# Substitutions in a nanobody against a DUF1857-domain-containing protein

The target is a DUF1857-domain-containing protein from Lecanoromycetidae.

Target sequence: MVVLYQSQTYPINPPNASPVLTLAEFWEVMQVKCRKPELFVAPISACEVLEETDKFMKRTVTFREGMGPPGGKVVEDMDIRAPWKVDFRNLDTGAFINNTISQGKDETDLYLTFYFEWPYPKIEEGSEEAKKTSDQLWEQARKTVQHTIDVAREMKGKGELKH

Starting nanobody, numbered sequentially along the chain: QVQLVESGGGLVQVGGSLRLSCVVSGSTFSLKLIGWYRQAPGKRREMVADIYGKDELFYAGSVKGRFTISRDNAKKTSYLQMNNVKPEDTGVYYCRLLKLTEYWGQGTQVTVSS

This is the structural model for those sequences.
């Protein structure tokens, strides 16, 4: 049994970013990601929102064939703290994910962090399988953070944001 | 305003080949999440092939190795190359573009005959 952790950060507005994303604009994109994660996360094929308030969402996420847990679906409880973070909890597996926006020196010096806790009851701590799985999860974390930012910049550039 | 138009369907013999095309038009446009779905009579619509992001490709297990999805961004067109077709490939093939709103084409019929 092992719990595998990743925490990956990228700048939302790296040097030469065009267009520049504001906090409000990027948070709008994160709200879209909550409802339509298939636009942001390659293994995900569909999403259905089951319950929603301004601070909470429960959703069902469907994975592409061969990519998710057995059965291809997960249910997540989400805590939403606008405009800064969303927490995702799978109560069946104990998986935990956090997406956090942070601010550096000024209003557009923004960063996106995804933090993950993945329980693997059938993987032995220190095993070669644990190391291989961890390497794959780090690669996916890096891609997902960067893809989220890329999608957001594309949406702004194409006039798809309200702000 | 976004419209998807499939073409290239028709009758094809078992073991044969067919190429489907989907032309996308509209005032806002992206091919980053475009794919092909099919629906056989009495069955649910199912994913056949998808392109996600720059070049991540996904295929249903039943078509892997036989079908190839591609796109030409300049022509705003996605292609589905169907090789070594089987009777179970018969159905209506739909092009799908996923953005904030899900867009579907009208479908093109593929019929595989022995």
């Amino acid at each position: 049994m092992v719990v595998l952790y990743q925490s990956q950060t990228y700048p939302i507005n790296p040097p030469n970013a065009s267009p520049v994303l504001t906090l409000a604009e990027f948070w709008e994109v994160m709200q879209v990601k909550c409802r339509k994660p298939e636009l942001f996360v390659a293994p995900i094929s569909a999403c259905e929102v089951l319950e929603e308030t301004d601070k909470f969402m429960k959703r069902t996420v469907t994975f592409r064939e061969g990519m998710g847990p057995p059965g291809g679906k997960v249910v997540e409880d989400m805590d939403i703290r606008a405009p800064w973070k969303v927490d995702f909890r799978n109560l069946d597996t104990g998986a935990f994910i956090n997406n956090t926006i942070s601010q550096g020196k000024d209003e557009t010096d923004l960063y996106l962090t995804f933090y993950f806790e993945w329980p693997y009851p059938k993987i032995e701590e220190g095993s070669e399988e644990a190391k291989k799985t961890s390497d794959q999860l780090w690669e996916q974390a890096r891609k997902t953070v960067q893809h989220t930012i890329d999608v957001a910049r594309e949406m702004k550039g194409k006039g798809e944001l309200k702000h | 305003q976004v419209q998807l138009v499939e073409s290239g369907g028709g009758l094809v013999q078992v073991g044969g080949s067919l190429r489907l095309s989907c032309v996308v038009s509209g005032s806002t446009f992206s091919l980053k999440l475009i794919g092909w779905y099919r629906q056989a009579p009495g069955k649910r619509r199912e994913m056949v092939a998808d392109i996600y992001g720059k070049d991540e490709l996904f295929y249903a297990g039943s078509v892997k190795g036989r079908f190839t999805i591609s796109r030409d961004n300049a022509k705003k067109t996605s292609y589905l190359q169907m090789n070594n077709v089987k009777p179970e490939d018969t159905g209506v093939y739909y092009c799908r573009l996923l953005k904030l709103t899900e867009y579907w084409g009208q479908g093109t019929q593929v019929t595989v005959s022995s």

All structures and binding outcomes here come from computation, and none has been measured.

## Phe29Pro

Phe29, in the nanobody's CDR1, only grazes the target's Lys158. Proline here is predicted to weaken binding. The mutant has no reliable modelled pose, perhaps because proline constrains the loop, and the starting design remains the parent.

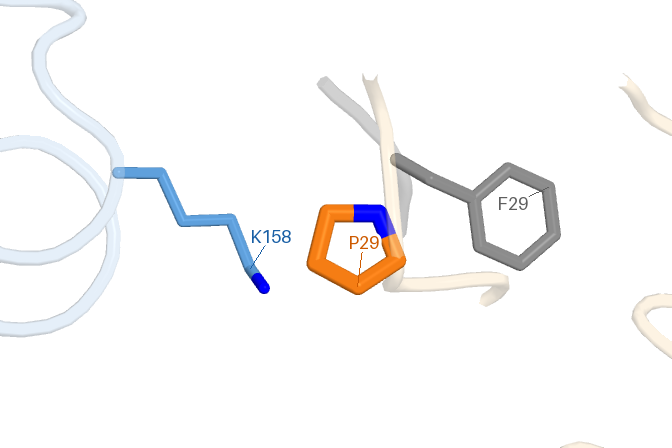
Phe29Pro laid onto the parent's pose near Lys158, with the old side chain gray, the new one orange and target residues blue. In every panel, a dashed line is a polar contact in that particular model; the description keeps to bonds found in a majority of the models.

## Phe29Pro, Lys32Arg and Lys99Asn

Phe29Pro returns with substitutions at two salt bridges: CDR1 Lys32 pairs with target Glu154, and CDR3 Lys99 with target Glu160. Together they are predicted to strengthen binding, and this mutant becomes the parent.

Arg32 keeps the Glu154 bridge, Asn99 hydrogen-bonds to Glu160, and Pro29 brushes that same glutamate. Since proline alone was unfavorable, the gain may come from the other two substitutions or from the combination.

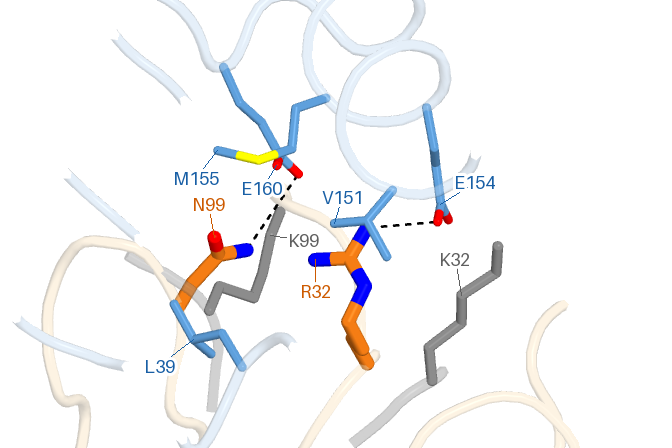
Lys32Arg and Lys99Asn beside target Glu154 and Glu160.

## Ser30Tyr

The backbone of CDR1 Ser30 hydrogen-bonds to target Glu160. Tyrosine is predicted to be severely damaging, so the parent stands. No dependable pose emerges; the large ring may not fit where the loop approaches the target so closely.

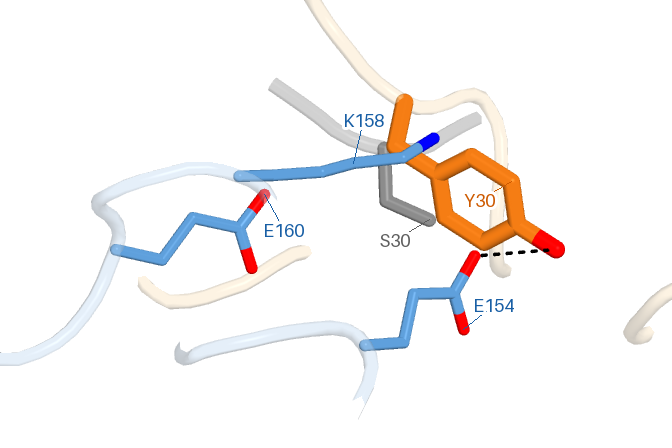
Ser30Tyr with target Glu154, Lys158 and Glu160.

## Leu98Arg

Leu98 in CDR3 rests against target Glu38 and Leu39. Arginine is predicted to strengthen binding greatly and is carried forward.

Arg98 hydrogen-bonds to the backbone of target Ser45, while the nanobody's Leu33 picks up contact with Glu38. Reaching that backbone with a long hydrogen-bond donor apparently outweighs any repulsion from the target's nearby Arg64.

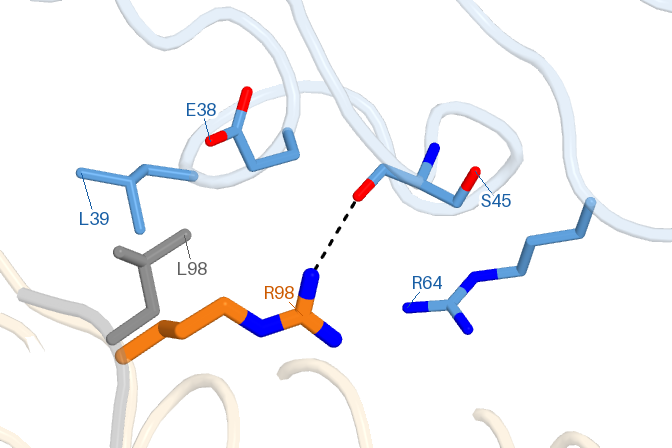
Leu98Arg among target Glu38, Leu39, Ser45 and Arg64.

## Phe58Tyr, Arg98Leu and Asn99Gln

CDR2 Phe58 lies against target Ala42, Arg64 and Met67, while Arg98 bonds to Ser45 and Asn99 to Glu160. The triple mutant is predicted to weaken binding sharply and is set aside.

Tyr58 keeps the same neighbors, but Leu98 gives up Ser45, and both Gln99 and Ser30 lack the parent's hydrogen bonds to Glu160. These polar losses are a plausible cause, though no single substitution is isolated.

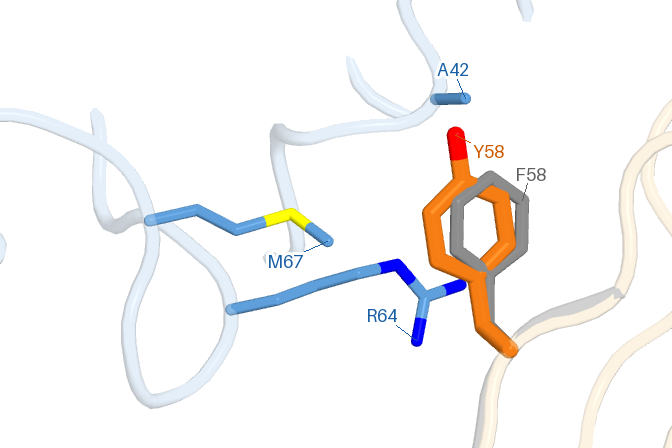
Phe58Tyr by target Ala42, Arg64 and Met67, with the parent laid onto the mutant's pose.

## Leu100Val

Leu100 in CDR3 touches target Val32, Met155 and Glu160, and its backbone hydrogen-bonds to Lys36. Valine is predicted to be advantageous, making this mutant the new parent.

Val100 retains only the backbone bond. The contacts do not explain the gain, although a shorter side chain might let the loop settle more easily.

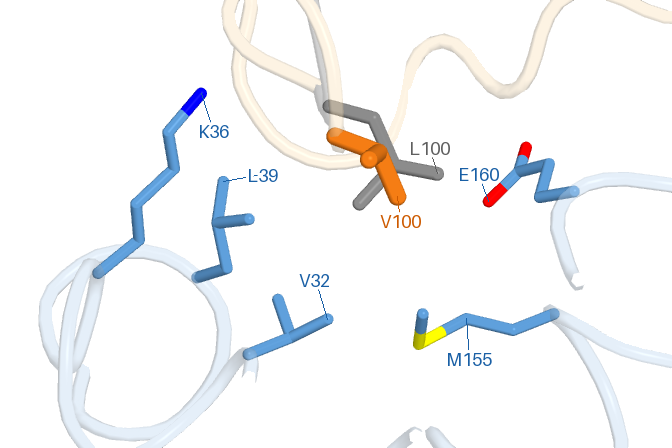
Leu100Val near target Val32, Lys36, Met155 and Glu160.

## Arg32Pro

The nanobody's Arg32 leans on target Val151 and forms a salt bridge with Glu154. With proline, binding is predicted to weaken greatly, and arginine stays. The complex cannot be modelled with confidence. Proline removes the positive charge and may also distort CDR1.

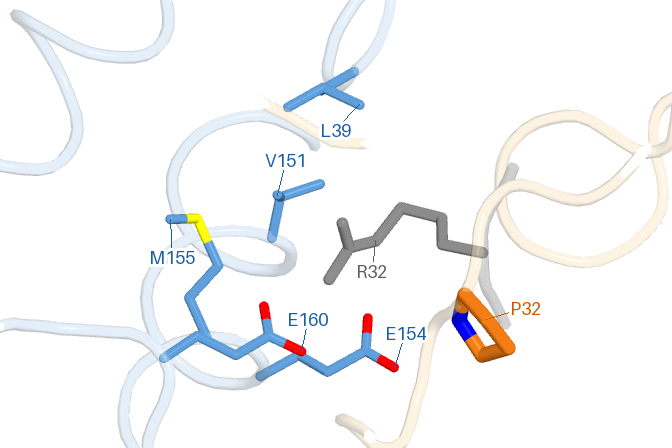
Arg32Pro laid onto the parent's pose near target Val151 and Glu154.

## Asn99Tyr

Asn99 of the nanobody hydrogen-bonds to target Glu160. Tyrosine is predicted to be highly damaging and is not kept. Tyr99 lies against Glu160 without bonding to it, which suggests that bulk is a poor replacement for a compact, well-placed donor.

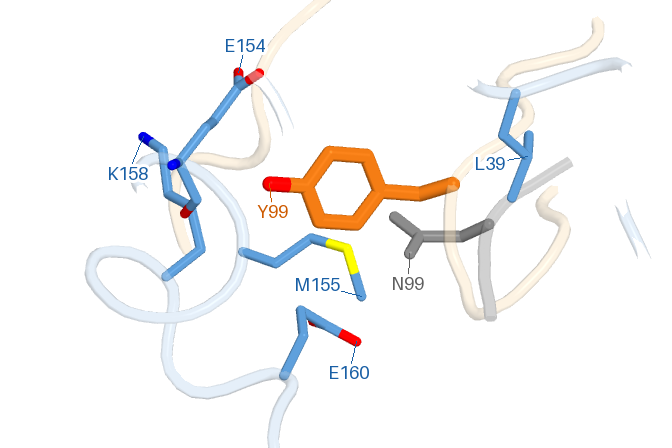
Asn99Tyr with target Lys158 and Glu160.

## Arg32Leu

Leucine replaces the nanobody arginine that contacts target Val151 and Glu154. The substitution is predicted to weaken binding substantially, leaving the parent unchanged.

Leu32 still meets Val151, but the salt bridge disappears, as does Asn99's bond to Glu160. Hydrophobic contact seems to supply only part of what arginine offers.

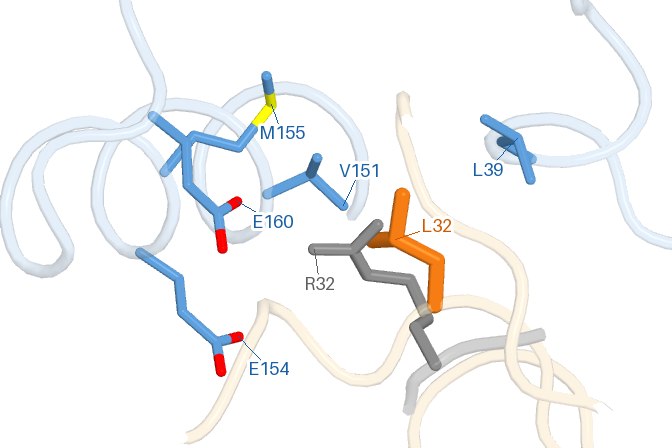
Arg32Leu beside target Val151 and Glu154.

## Arg32Ile

The same arginine, with its Val151 contact and Glu154 bridge, becomes the β-branched isoleucine. This is predicted to be very damaging, and the parent is retained.

Ile32 touches both Leu39 and Val151 on the target, and Asn99 keeps its bond. The missing salt bridge is therefore the likeliest cost shared with leucine.

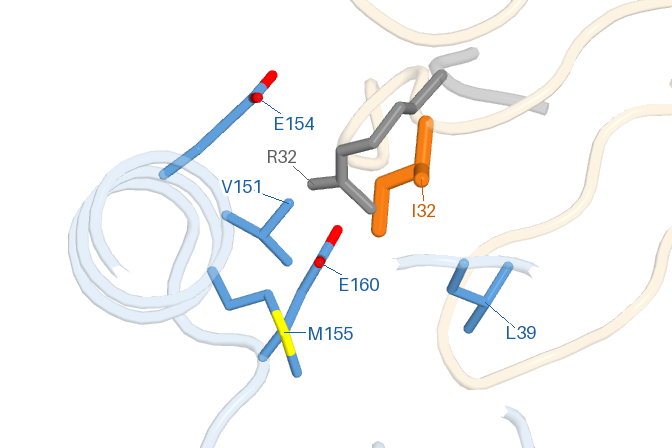
Arg32Ile among target Leu39, Val151 and Glu154.

## Pro29Glu, Leu33Arg and Phe58Val

In the parent, Pro29 skims target Lys158 and Glu160, Leu33 contacts Glu38, and Phe58 covers Ala42, Arg64 and Met67. Changing all three is predicted to weaken binding severely, so none is adopted.

The mutant yields no trustworthy pose. New charges in CDR1 and the loss of the aromatic ring in CDR2 could each contribute.

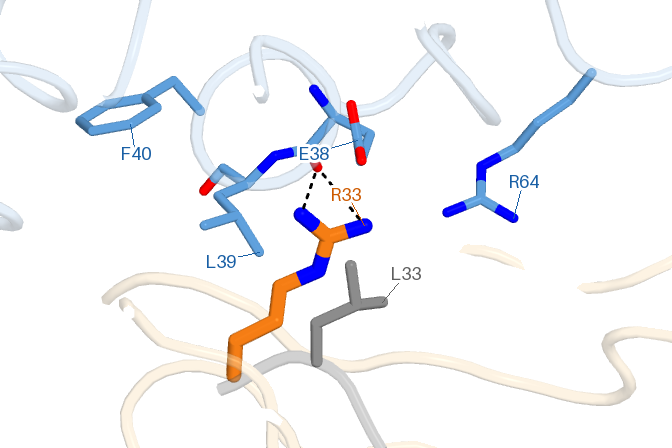
Leu33Arg with target Glu38, Leu39, Phe40 and Arg64.

## Arg32Asn

Asparagine puts a short polar side chain where the nanobody's Arg32 reaches target Val151 and Glu154. Binding is predicted to weaken markedly, and the mutant is dropped.

Asn32 makes no lasting target contact, and Asn99 loses Glu160. Polarity alone appears insufficient without length and positive charge.

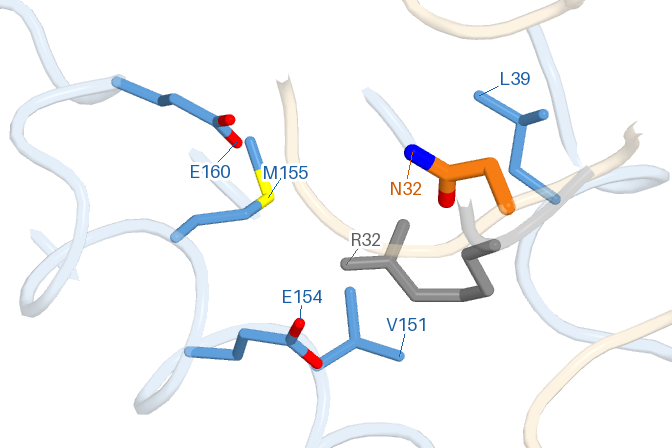
Arg32Asn near target Val151 and Glu154.

## Thr28Trp, Tyr52Leu and Val100Tyr

CDR1 Thr28 is at the fringe of target Lys158, and Val100 bonds to Lys36 through its backbone. CDR2 Tyr52 nestles among target Leu39, Phe40, Ala42 and His147, hydrogen-bonding to His147 and the backbones of Leu39 and Phe40. The combination is predicted to be strongly damaging and is discarded.

Trp28 gains a backbone bond to Lys158 and Tyr100 reaches target Val32, but Leu52 keeps only nonpolar contact with Leu39 and Ala42. Losing Tyr52's hydrogen bonds may matter most, though this mutant cannot separate the effects.

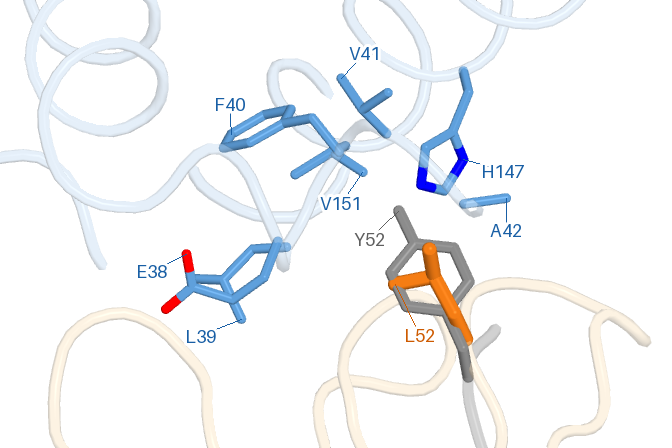
Tyr52Leu among target Leu39, Phe40, Ala42 and His147.

## Arg98Leu

Arg98, which bonds to the target's Ser45 backbone near Arg64, reverts to leucine on its own. The reversion is predicted to weaken binding greatly, so arginine remains.

Leu98 contacts target Lys36, Glu38 and Leu39, but the Ser45 bond and Asn99's bond to Glu160 are gone. This supports a preference for polar reach at position 98, and the reversion could account for the earlier loss alongside Phe58Tyr and Asn99Gln.

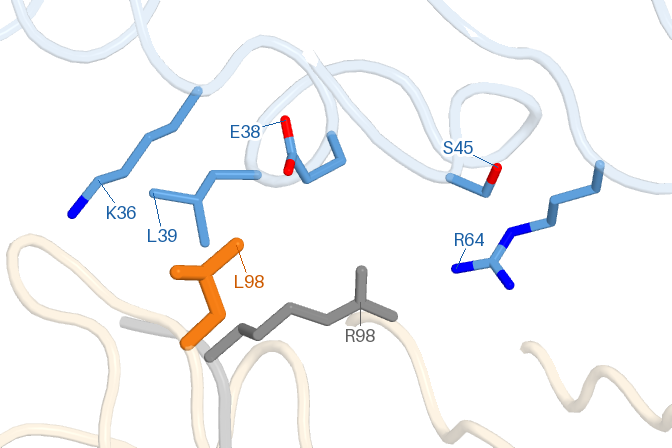
Arg98Leu with target Lys36, Glu38, Leu39, Ser45 and Arg64.

## Leu33Phe

CDR1 Leu33 sits against target Glu38. Phenylalanine is predicted to be deeply damaging and is not carried forward. With no reliable pose the cause is uncertain, but a rigid ring may crowd this spot.

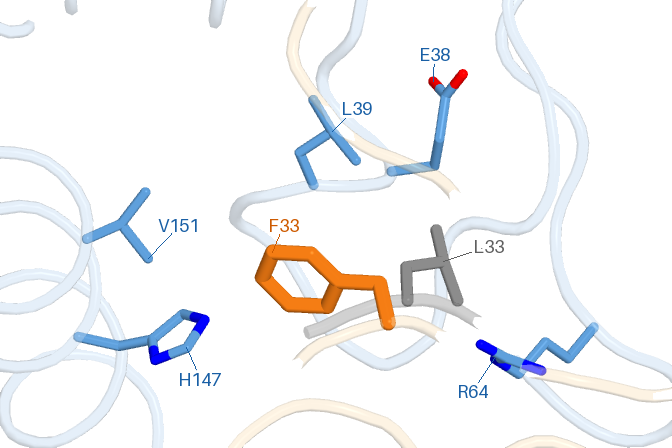
Leu33Phe near target Glu38 and Leu39.

## Arg32Asn, Asp50Glu and Asn99Glu

Arg32 bridges to target Glu154, CDR2 Asp50 bridges to Arg64, and Asn99 bonds to Glu160. This mutant is predicted to weaken binding heavily, and the parent holds.

Glu50 preserves its bridge, while Asn32 loses steady contact. Glu99 pairs with target Lys158 but brings negative charge close to Glu160. Because Arg32Asn alone carries a large penalty, the effects of the two glutamates remain unclear.

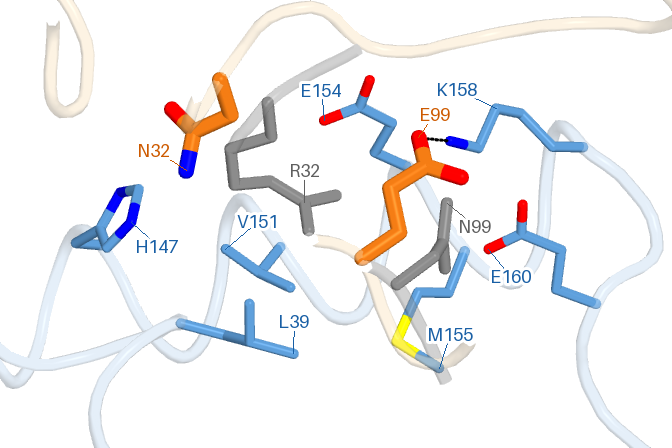
Asn99Glu and Arg32Asn near target Glu154, Lys158 and Glu160.

## Tyr52Gln

The nanobody's Tyr52 combines ring contacts with hydrogen bonds around target Leu39, Phe40, Ala42 and His147. Glutamine is predicted to be severely damaging and is rejected.

Gln52 bonds instead to Arg64 and the backbones of Glu38, Val41 and Ile44, and still touches Ala42. These bonds apparently cannot replace the tyrosine's fit. Together with the Leu52 mutant, this suggests the site favors both a ring and a hydroxyl.

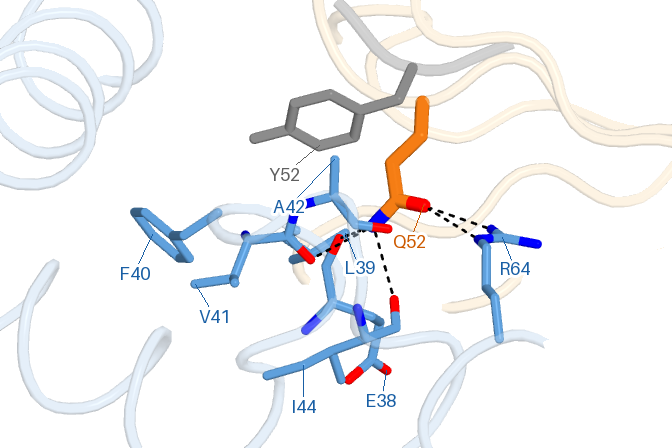
Tyr52Gln with target Glu38, Val41, Ala42, Ile44 and Arg64.

## The final design and what the target favors

The best design carries Phe29Pro, Lys32Arg, Leu98Arg, Lys99Asn and Leu100Val. It is predicted to bind far more strongly than the starting nanobody, with a confidently modelled interface.

Final sequence: QVQLVESGGGLVQVGGSLRLSCVVSGSTPSLRLIGWYRQAPGKRREMVADIYGKDELFYAGSVKGRFTISRDNAKKTSYLQMNNVKPEDTGVYYCRLRNVTEYWGQGTQVTVSS

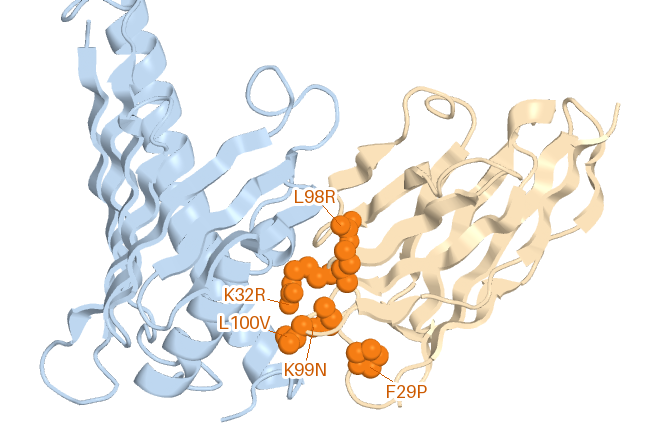
The final complex, with the target pale blue, the nanobody pale orange and side chains that differ from the start as orange spheres.

The predictions favor a long, positive side chain at nanobody position 32 to pair with target Glu154, and arginine at 98 to reach the Ser45 backbone. They favor tyrosine at 52, where it both contacts and hydrogen-bonds to the Leu39, Phe40 and His147 site. Asparagine at 99 suits Glu160, and valine is preferred to leucine at 100, which holds Lys36 through its backbone. Asp50 and Phe58 supply an acid and an aromatic ring around target Arg64, though neither is varied alone.

The same predictions argue against uncharged residues at 32, leucine at 98, glutamine at 52, and aromatic bulk at 30, 33 or 99. Extra hydrophobic contact does not appear to repay the loss of a well-placed salt bridge or hydrogen bond on this surface.